# Designing a Nanobody Against a Clostridium XRE Regulator

A leucine flanked by a glycine and a lysine sits in a loop between helices of our target, an XRE family transcriptional regulator from Clostridium. Greasy side chains like this can offer a foothold among polar neighbours.

Target sequence: MNNKIREFIKDKGLKASDVIKETGLSKSYFYDVMNCNSIPSLTNARKISSTIGVTLDELFPNKKKGE

Starting nanobody: QVQLQESGGGLVQAGGSLRLSCAASERTDSIKAMGWFRQGPGKEREFAAAIFLSDGGTYYADSVKGRFTISRDNDKNTVYLQMNSLKPDDTAVYYCAARVMGIRSLYNRGKYYNYWGQGTQVTVSS

Co-folded model of the target and the binder:
Amino acid sequence: MNNKIREFIKDKGLKASDVIKETGLSKSYFYDVMNCNSIPSLTNARKISSTIGVTLDELFPNKKKGE
Amino acid sequence: QVQLQESGGGLVQAGGSLRLSCAASERTDSIKAMGWFRQGPGKEREFAAAIFLSDGGTYYADSVKGRFTISRDNDKNTVYLQMNSLKPDDTAVYYCAARVMGIRSLYNRGKYYNYWGQGTQVTVSS
């Protein structure tokens, strides 16, 4: 599942360590999700989106169809 | 779209007290914190106080700690700033702000606040 976690962290000038700490997720799991090596539960996706301050749809955008 | 309306500013003598209010146009679960910033004459805007809405946790700038108290009204989308022992250096336009980001360690960074009021003037005379 593609996501914009890394992009939003960079664009907002955040530190990944601060995001991880606030979400309460493990460092390895967070990086697995960010790197698309793990698909997060809805609960964990919401923790990440609220911590960064974006919506789920912004964080996990739908792919365009037909292109 | 959240709109913020400040009130309660005015002129007060040094050593006096003033209470500012900020009403948000609607209650929304996306807002994680509200706070106050201030801009004195010829100065950059600076953080004064913030409150996190989930647990009521409060944060203050060192320059106001012990003199200012931020609180919220449980029945309304309103936060308050009680300002005691006011000094001429507290003279500023005070801005209410609200944010959707949850990272507590960034409570004092204005760039992470999404909604801003128009400001209310506080003037402290010596």

All structures and binding changes here come from a computational model judging predicted interfaces, not from measurement. Residues are numbered sequentially, without an antibody numbering scheme. Each trial alters the incumbent, the best design so far. The first incumbent is the starting nanobody, which the model cannot place reliably on the target.

## Trial 1

Q: What happens with M101Y, G102Q and I103R in the binder's third variable loop, CDR3?

A: The variant is less likely to bind, by the model. The stretch becomes more polar, but neither design docks convincingly, so contacts offer no explanation.

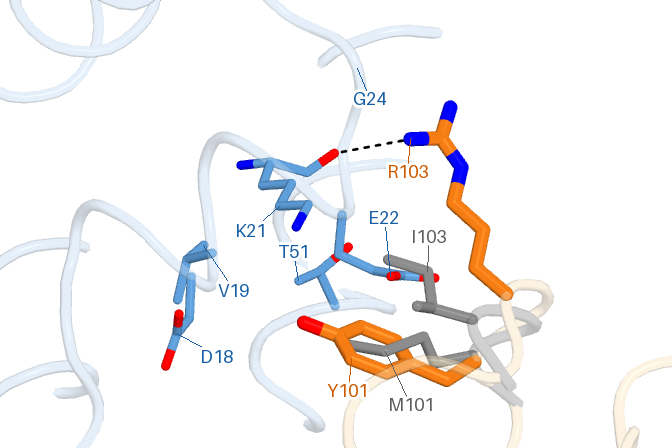
M101Y and I103R near target D18, V19, E22 and T51, with the old binder overlaid on the new pose; old side chains are gray, new ones orange and target residues blue. Throughout, dashed lines are the polar contacts of just the one model drawn; the discussion ignores those that don't recur across predictions.

## Trial 2

Q: How does G102Y fare alone?

A: It is predicted to impair binding. A large ring replaces flexible glycine, but the binder's position remains too uncertain to show why that hurts.

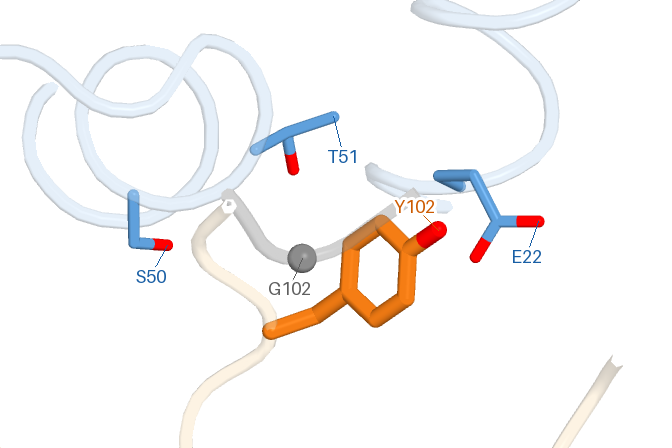
G102Y with target E22, S50 and T51.

## Trial 3

Q: What do M101F, G110P and Y112R do to CDR3?

A: By the model, they make binding less likely. They move an aromatic ring, stiffen the backbone and add positive charge, without yielding a reliable interface to interpret.

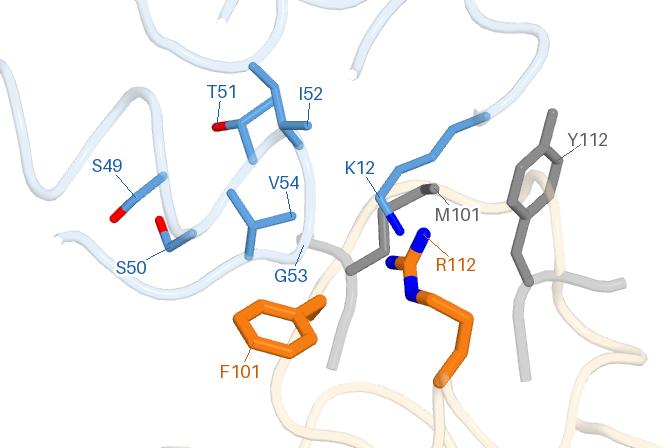
M101F and Y112R with target K12 and S49 through V54.

## Trial 4

Q: What follows from M101I, S105A and L106Y in the same loop?

A: The design is far more likely to bind, by the model, and becomes the incumbent. A credible pose appears, with binder I101 against target I52. Binder Y106 rests on target L14 and D18 and hydrogen-bonds to D18 and the K15 backbone, while A105 makes no lasting contact.

Tyrosine plausibly suits this mixed surface by pairing a greasy ring with a polar tip, though the three replacements cannot be credited separately.

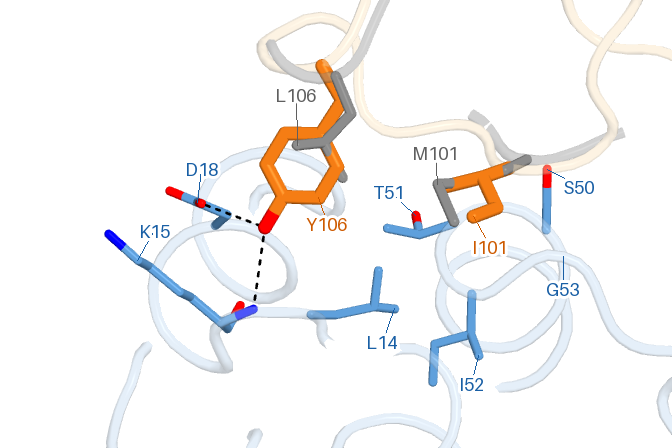
M101I and L106Y with target L14, K15, D18 and I52.

## Trial 5

Q: What comes of reversing a CDR3 charge with R104E?

A: Predicted binding suffers. Binder R104 lies against target E22, forming a salt bridge and a hydrogen bond from its own backbone. Glutamate keeps the backbone bond but puts two negative charges together, probably trading attraction for repulsion.

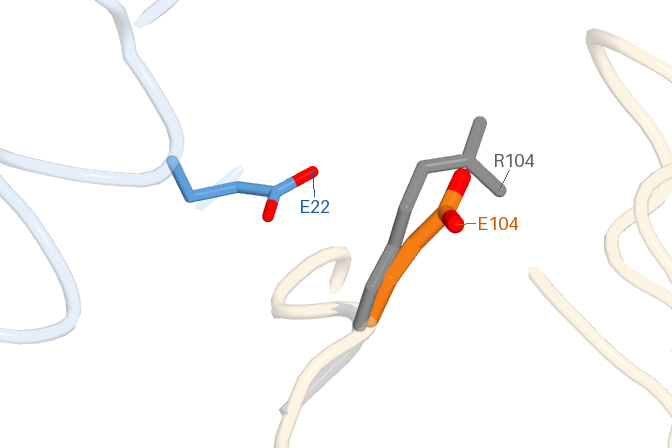
R104E beside target E22.

## Trial 6

Q: How does the incumbent respond to G102T, I103D and Y106L?

A: It becomes much less likely to bind, by the model, and its pose turns unreliable. In the incumbent, G102 forms backbone-to-backbone hydrogen bonds with target S50 and T51, and I103 nestles against target L14, V19 and T51. Aspartate seems ill suited to that largely nonpolar patch, and leucine cannot make Y106's hydrogen bonds, but no single culprit is isolated.

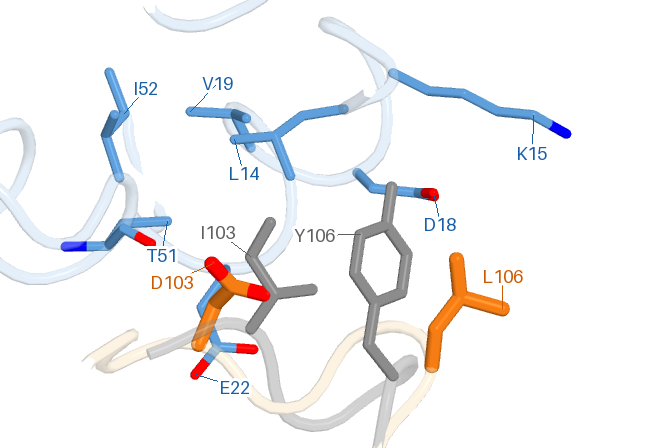
Y106L and I103D overlaid on the earlier pose, near target L14, D18, V19 and T51.

## Trial 7

Q: What does V100E do in CDR3?

A: It is predicted to improve binding greatly, giving a new incumbent. Binder V100 leans on target G53, whereas E100 only grazes S50 and G53, and binder I101 gains contact with target L14. The loop may settle differently, but these small shifts do not account for so large a gain.

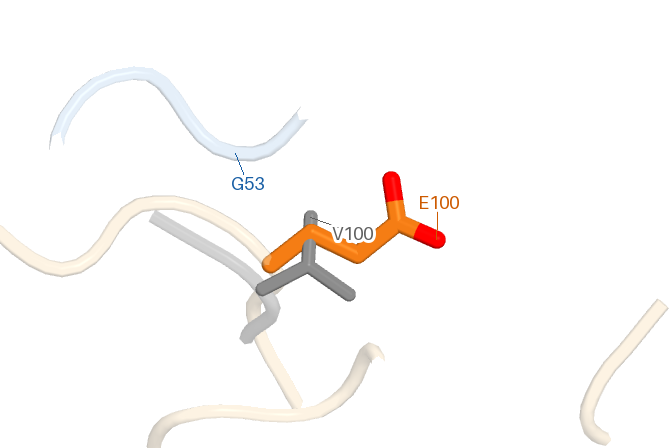
V100E near target G53.

## Trial 8

Q: What about R99T, one position earlier?

A: The model finds binding more likely, and this replacement joins the incumbent. Neither side chain touches the target consistently, so contacts leave the gain unexplained. Removing a long, charged residue may affect CDR3's shape.

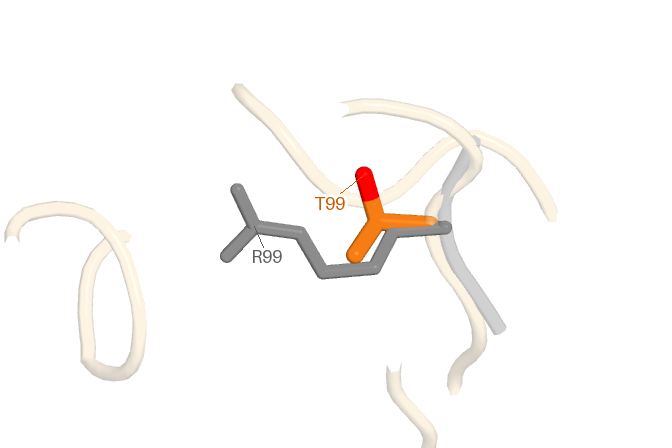
R99T, with no target residue close enough to draw.

## Trial 9

Q: How does I103Y change the prediction?

A: Binding becomes far less likely. Isoleucine fits against target L14, V19 and T51, but with tyrosine the model can no longer place the binder confidently. The patch seems to prefer a compact aliphatic side chain to a long ring with a hydroxyl.

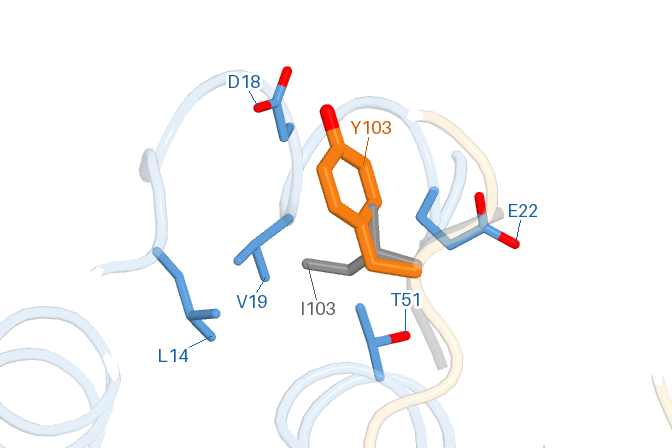
I103Y overlaid on the earlier pose, near target L14, V19 and T51.

## Trial 10

Q: Further along CDR3, what is the effect of Y112W?

A: It is predicted to impair binding severely. Binder Y112 covers target G13 and L14 and hydrogen-bonds to the G13 backbone. Tryptophan loses that bond and extends its packing to target K12. Its double ring may be too bulky to sit well here.

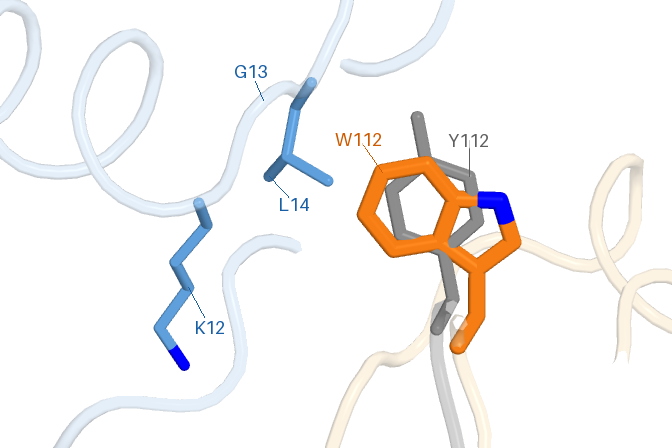
Y112W with target K12, G13 and L14.

## Trial 11

Q: What if K32Y in CDR1 accompanies I103Q and Y106I?

A: The model rates binding much less likely and finds no dependable pose. The trio alters binder K32, which touches target S50, makes the nonpolar contact at 103 polar, and removes Y106's ring and hydroxyl. Any of these could contribute.

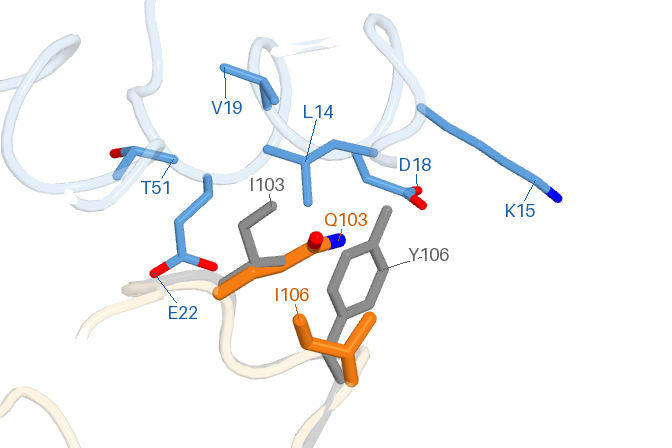
I103Q and Y106I overlaid on the earlier pose, near target L14, D18, V19 and T51.

## Trial 12

Q: How does G102P play out?

A: A large impairment of binding is predicted. Proline touches target S50 and T51 but loses glycine's backbone hydrogen bond with T51. Binder I103 gains contact with target E22, while binder K32, I101 and R104 lose their packing on target S50, L14 and E22, respectively. Being rigid and lacking an amide hydrogen, proline probably disrupts the backbone pairing and shifts its neighbours.

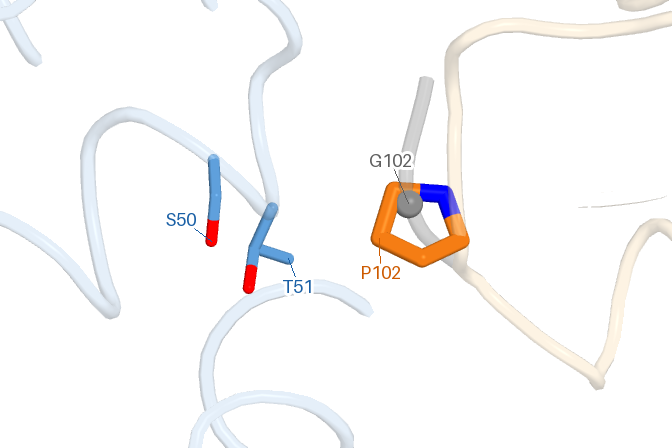
G102P with target S50 and T51.

## Trial 13

Q: What happens when Y106F removes a hydroxyl?

A: By the model, the design is far less likely to bind. The ring still lies on target L14 and D18, but the hydrogen bonds to D18 and the K15 backbone vanish. Binder I103 exchanges target V19 for E22, and binder Y112 stops packing on G13. The hydroxyl appears to hold the wider loop in position.

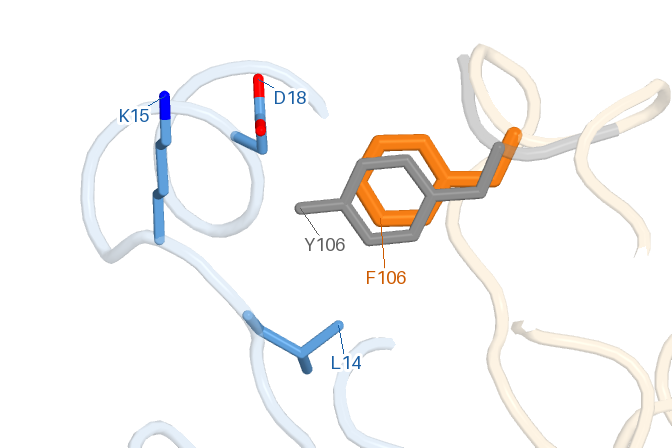
Y106F with target L14, K15 and D18.

## Trial 14

Q: And Y106K at the same position?

A: The predicted likelihood of binding falls sharply. Lysine forms a salt bridge with target D18 but gives up tyrosine's packing and its bond to the K15 backbone. Binder I103 trades target V19 for D18, and binder Y112 loses its hold on G13. Complementary charge seems a poor substitute for a ring and hydroxyl together.

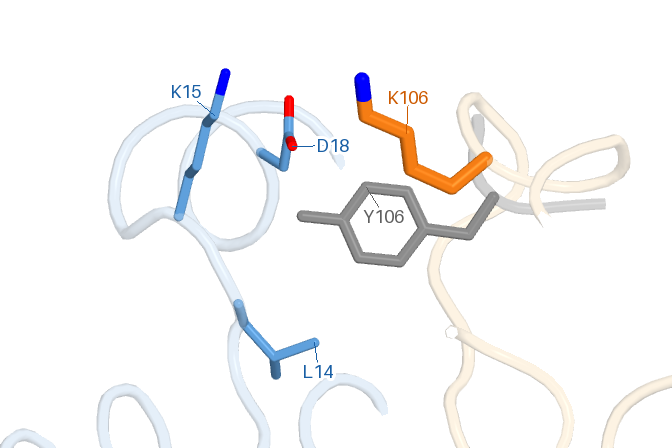
Y106K with target L14, K15 and D18.

## Trial 15

Q: What happens when Y112F removes a hydroxyl?

A: Predicted binding is essentially unchanged, and the incumbent stays. Phenylalanine still covers target G13 and L14, without the hydrogen bond to G13. That bond therefore looks dispensable, suggesting that tryptophan's problem here is size or shape.

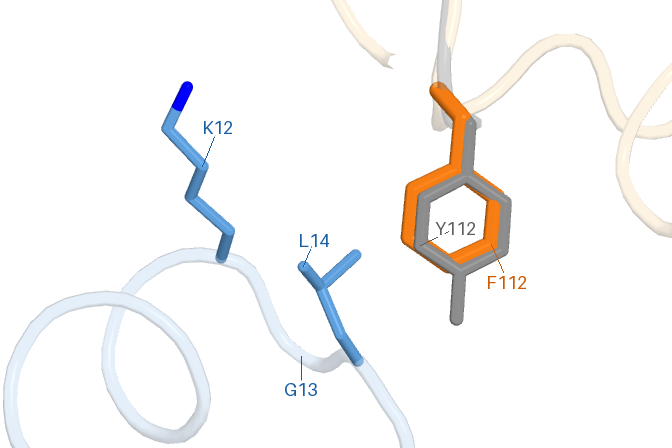
Y112F with target K12, G13 and L14.

## Trial 16

Q: How do G102N, R104K and Y112G fare together?

A: They are predicted to impair binding heavily. Binder N102 keeps the backbone bond with target T51 and adds packing there, and K104 preserves arginine's interactions with target E22. G112, however, loses the contacts with target G13 and L14, and binder I103 leaves V19. The missing ring is the likeliest cause, though it is not tested alone.

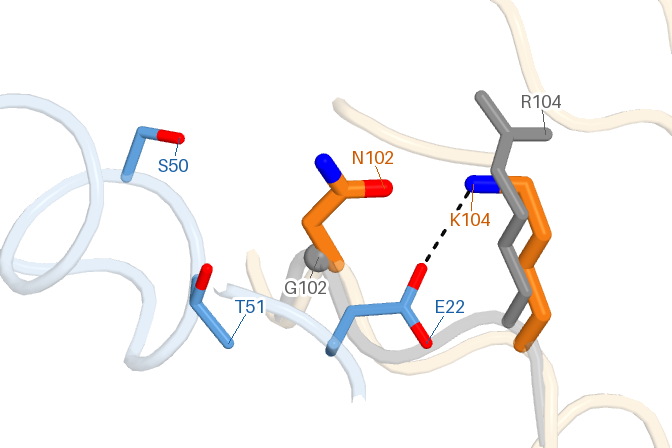
G102N and R104K with target E22, S50 and T51.

## Trial 17

Q: What results from combining E100Y, Y106K and Y112F?

A: Binding is far less likely, by the model, and no trustworthy pose remains. Y106K alone already incurs a large predicted loss, whereas Y112F is neutral. The effect of putting a ring at 100, where glutamate only skims target S50 and G53, cannot be separated out.

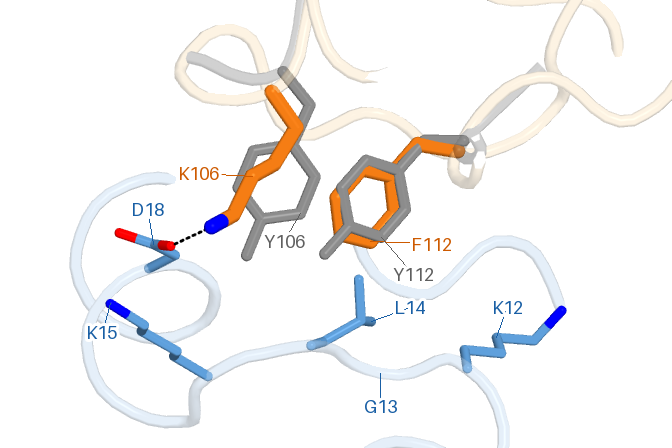
Y106K and Y112F with target G13, L14, K15 and D18.

## The resulting design

The overall best is the incumbent from trial 8, carrying R99T, V100E, M101I, S105A and L106Y. It has a confidently modelled interface and is predicted to be far more likely to bind than the starting nanobody.

Final sequence: QVQLQESGGGLVQAGGSLRLSCAASERTDSIKAMGWFRQGPGKEREFAAAIFLSDGGTYYADSVKGRFTISRDNDKNTVYLQMNSLKPDDTAVYYCAATEIGIRAYYNRGKYYNYWGQGTQVTVSS

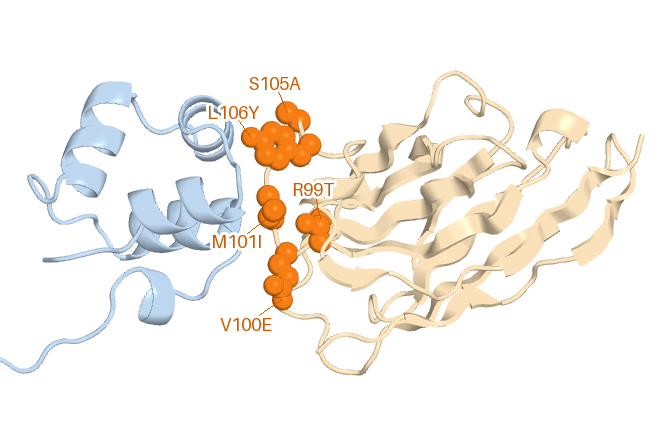
The final complex, with the target pale blue, the binder pale orange and side chains differing from the start as orange spheres.

## What this target wants

The predictions favor a CDR3 that gathers nonpolar side chains around target L14: isoleucines at 101 and 103, and rings at 106 and 112. Position 106 does best with tyrosine, whose hydroxyl reaches target D18 and the K15 backbone, while 112 accepts tyrosine or phenylalanine.

Around this core, the model favors glycine at 102 pairing with the target's T51 backbone and a positive side chain at 104 facing target E22, with binder K32 resting on target S50. It also prefers T99 and E100 to the starting residues, for reasons the contacts leave unclear.

The predictions argue against proline at 102, tyrosine at 103, negative charge at 104, phenylalanine or lysine at 106, and tryptophan at 112. Polar residues at 103 and glycine at 112 also look unfavorable, though they appear only alongside other replacements.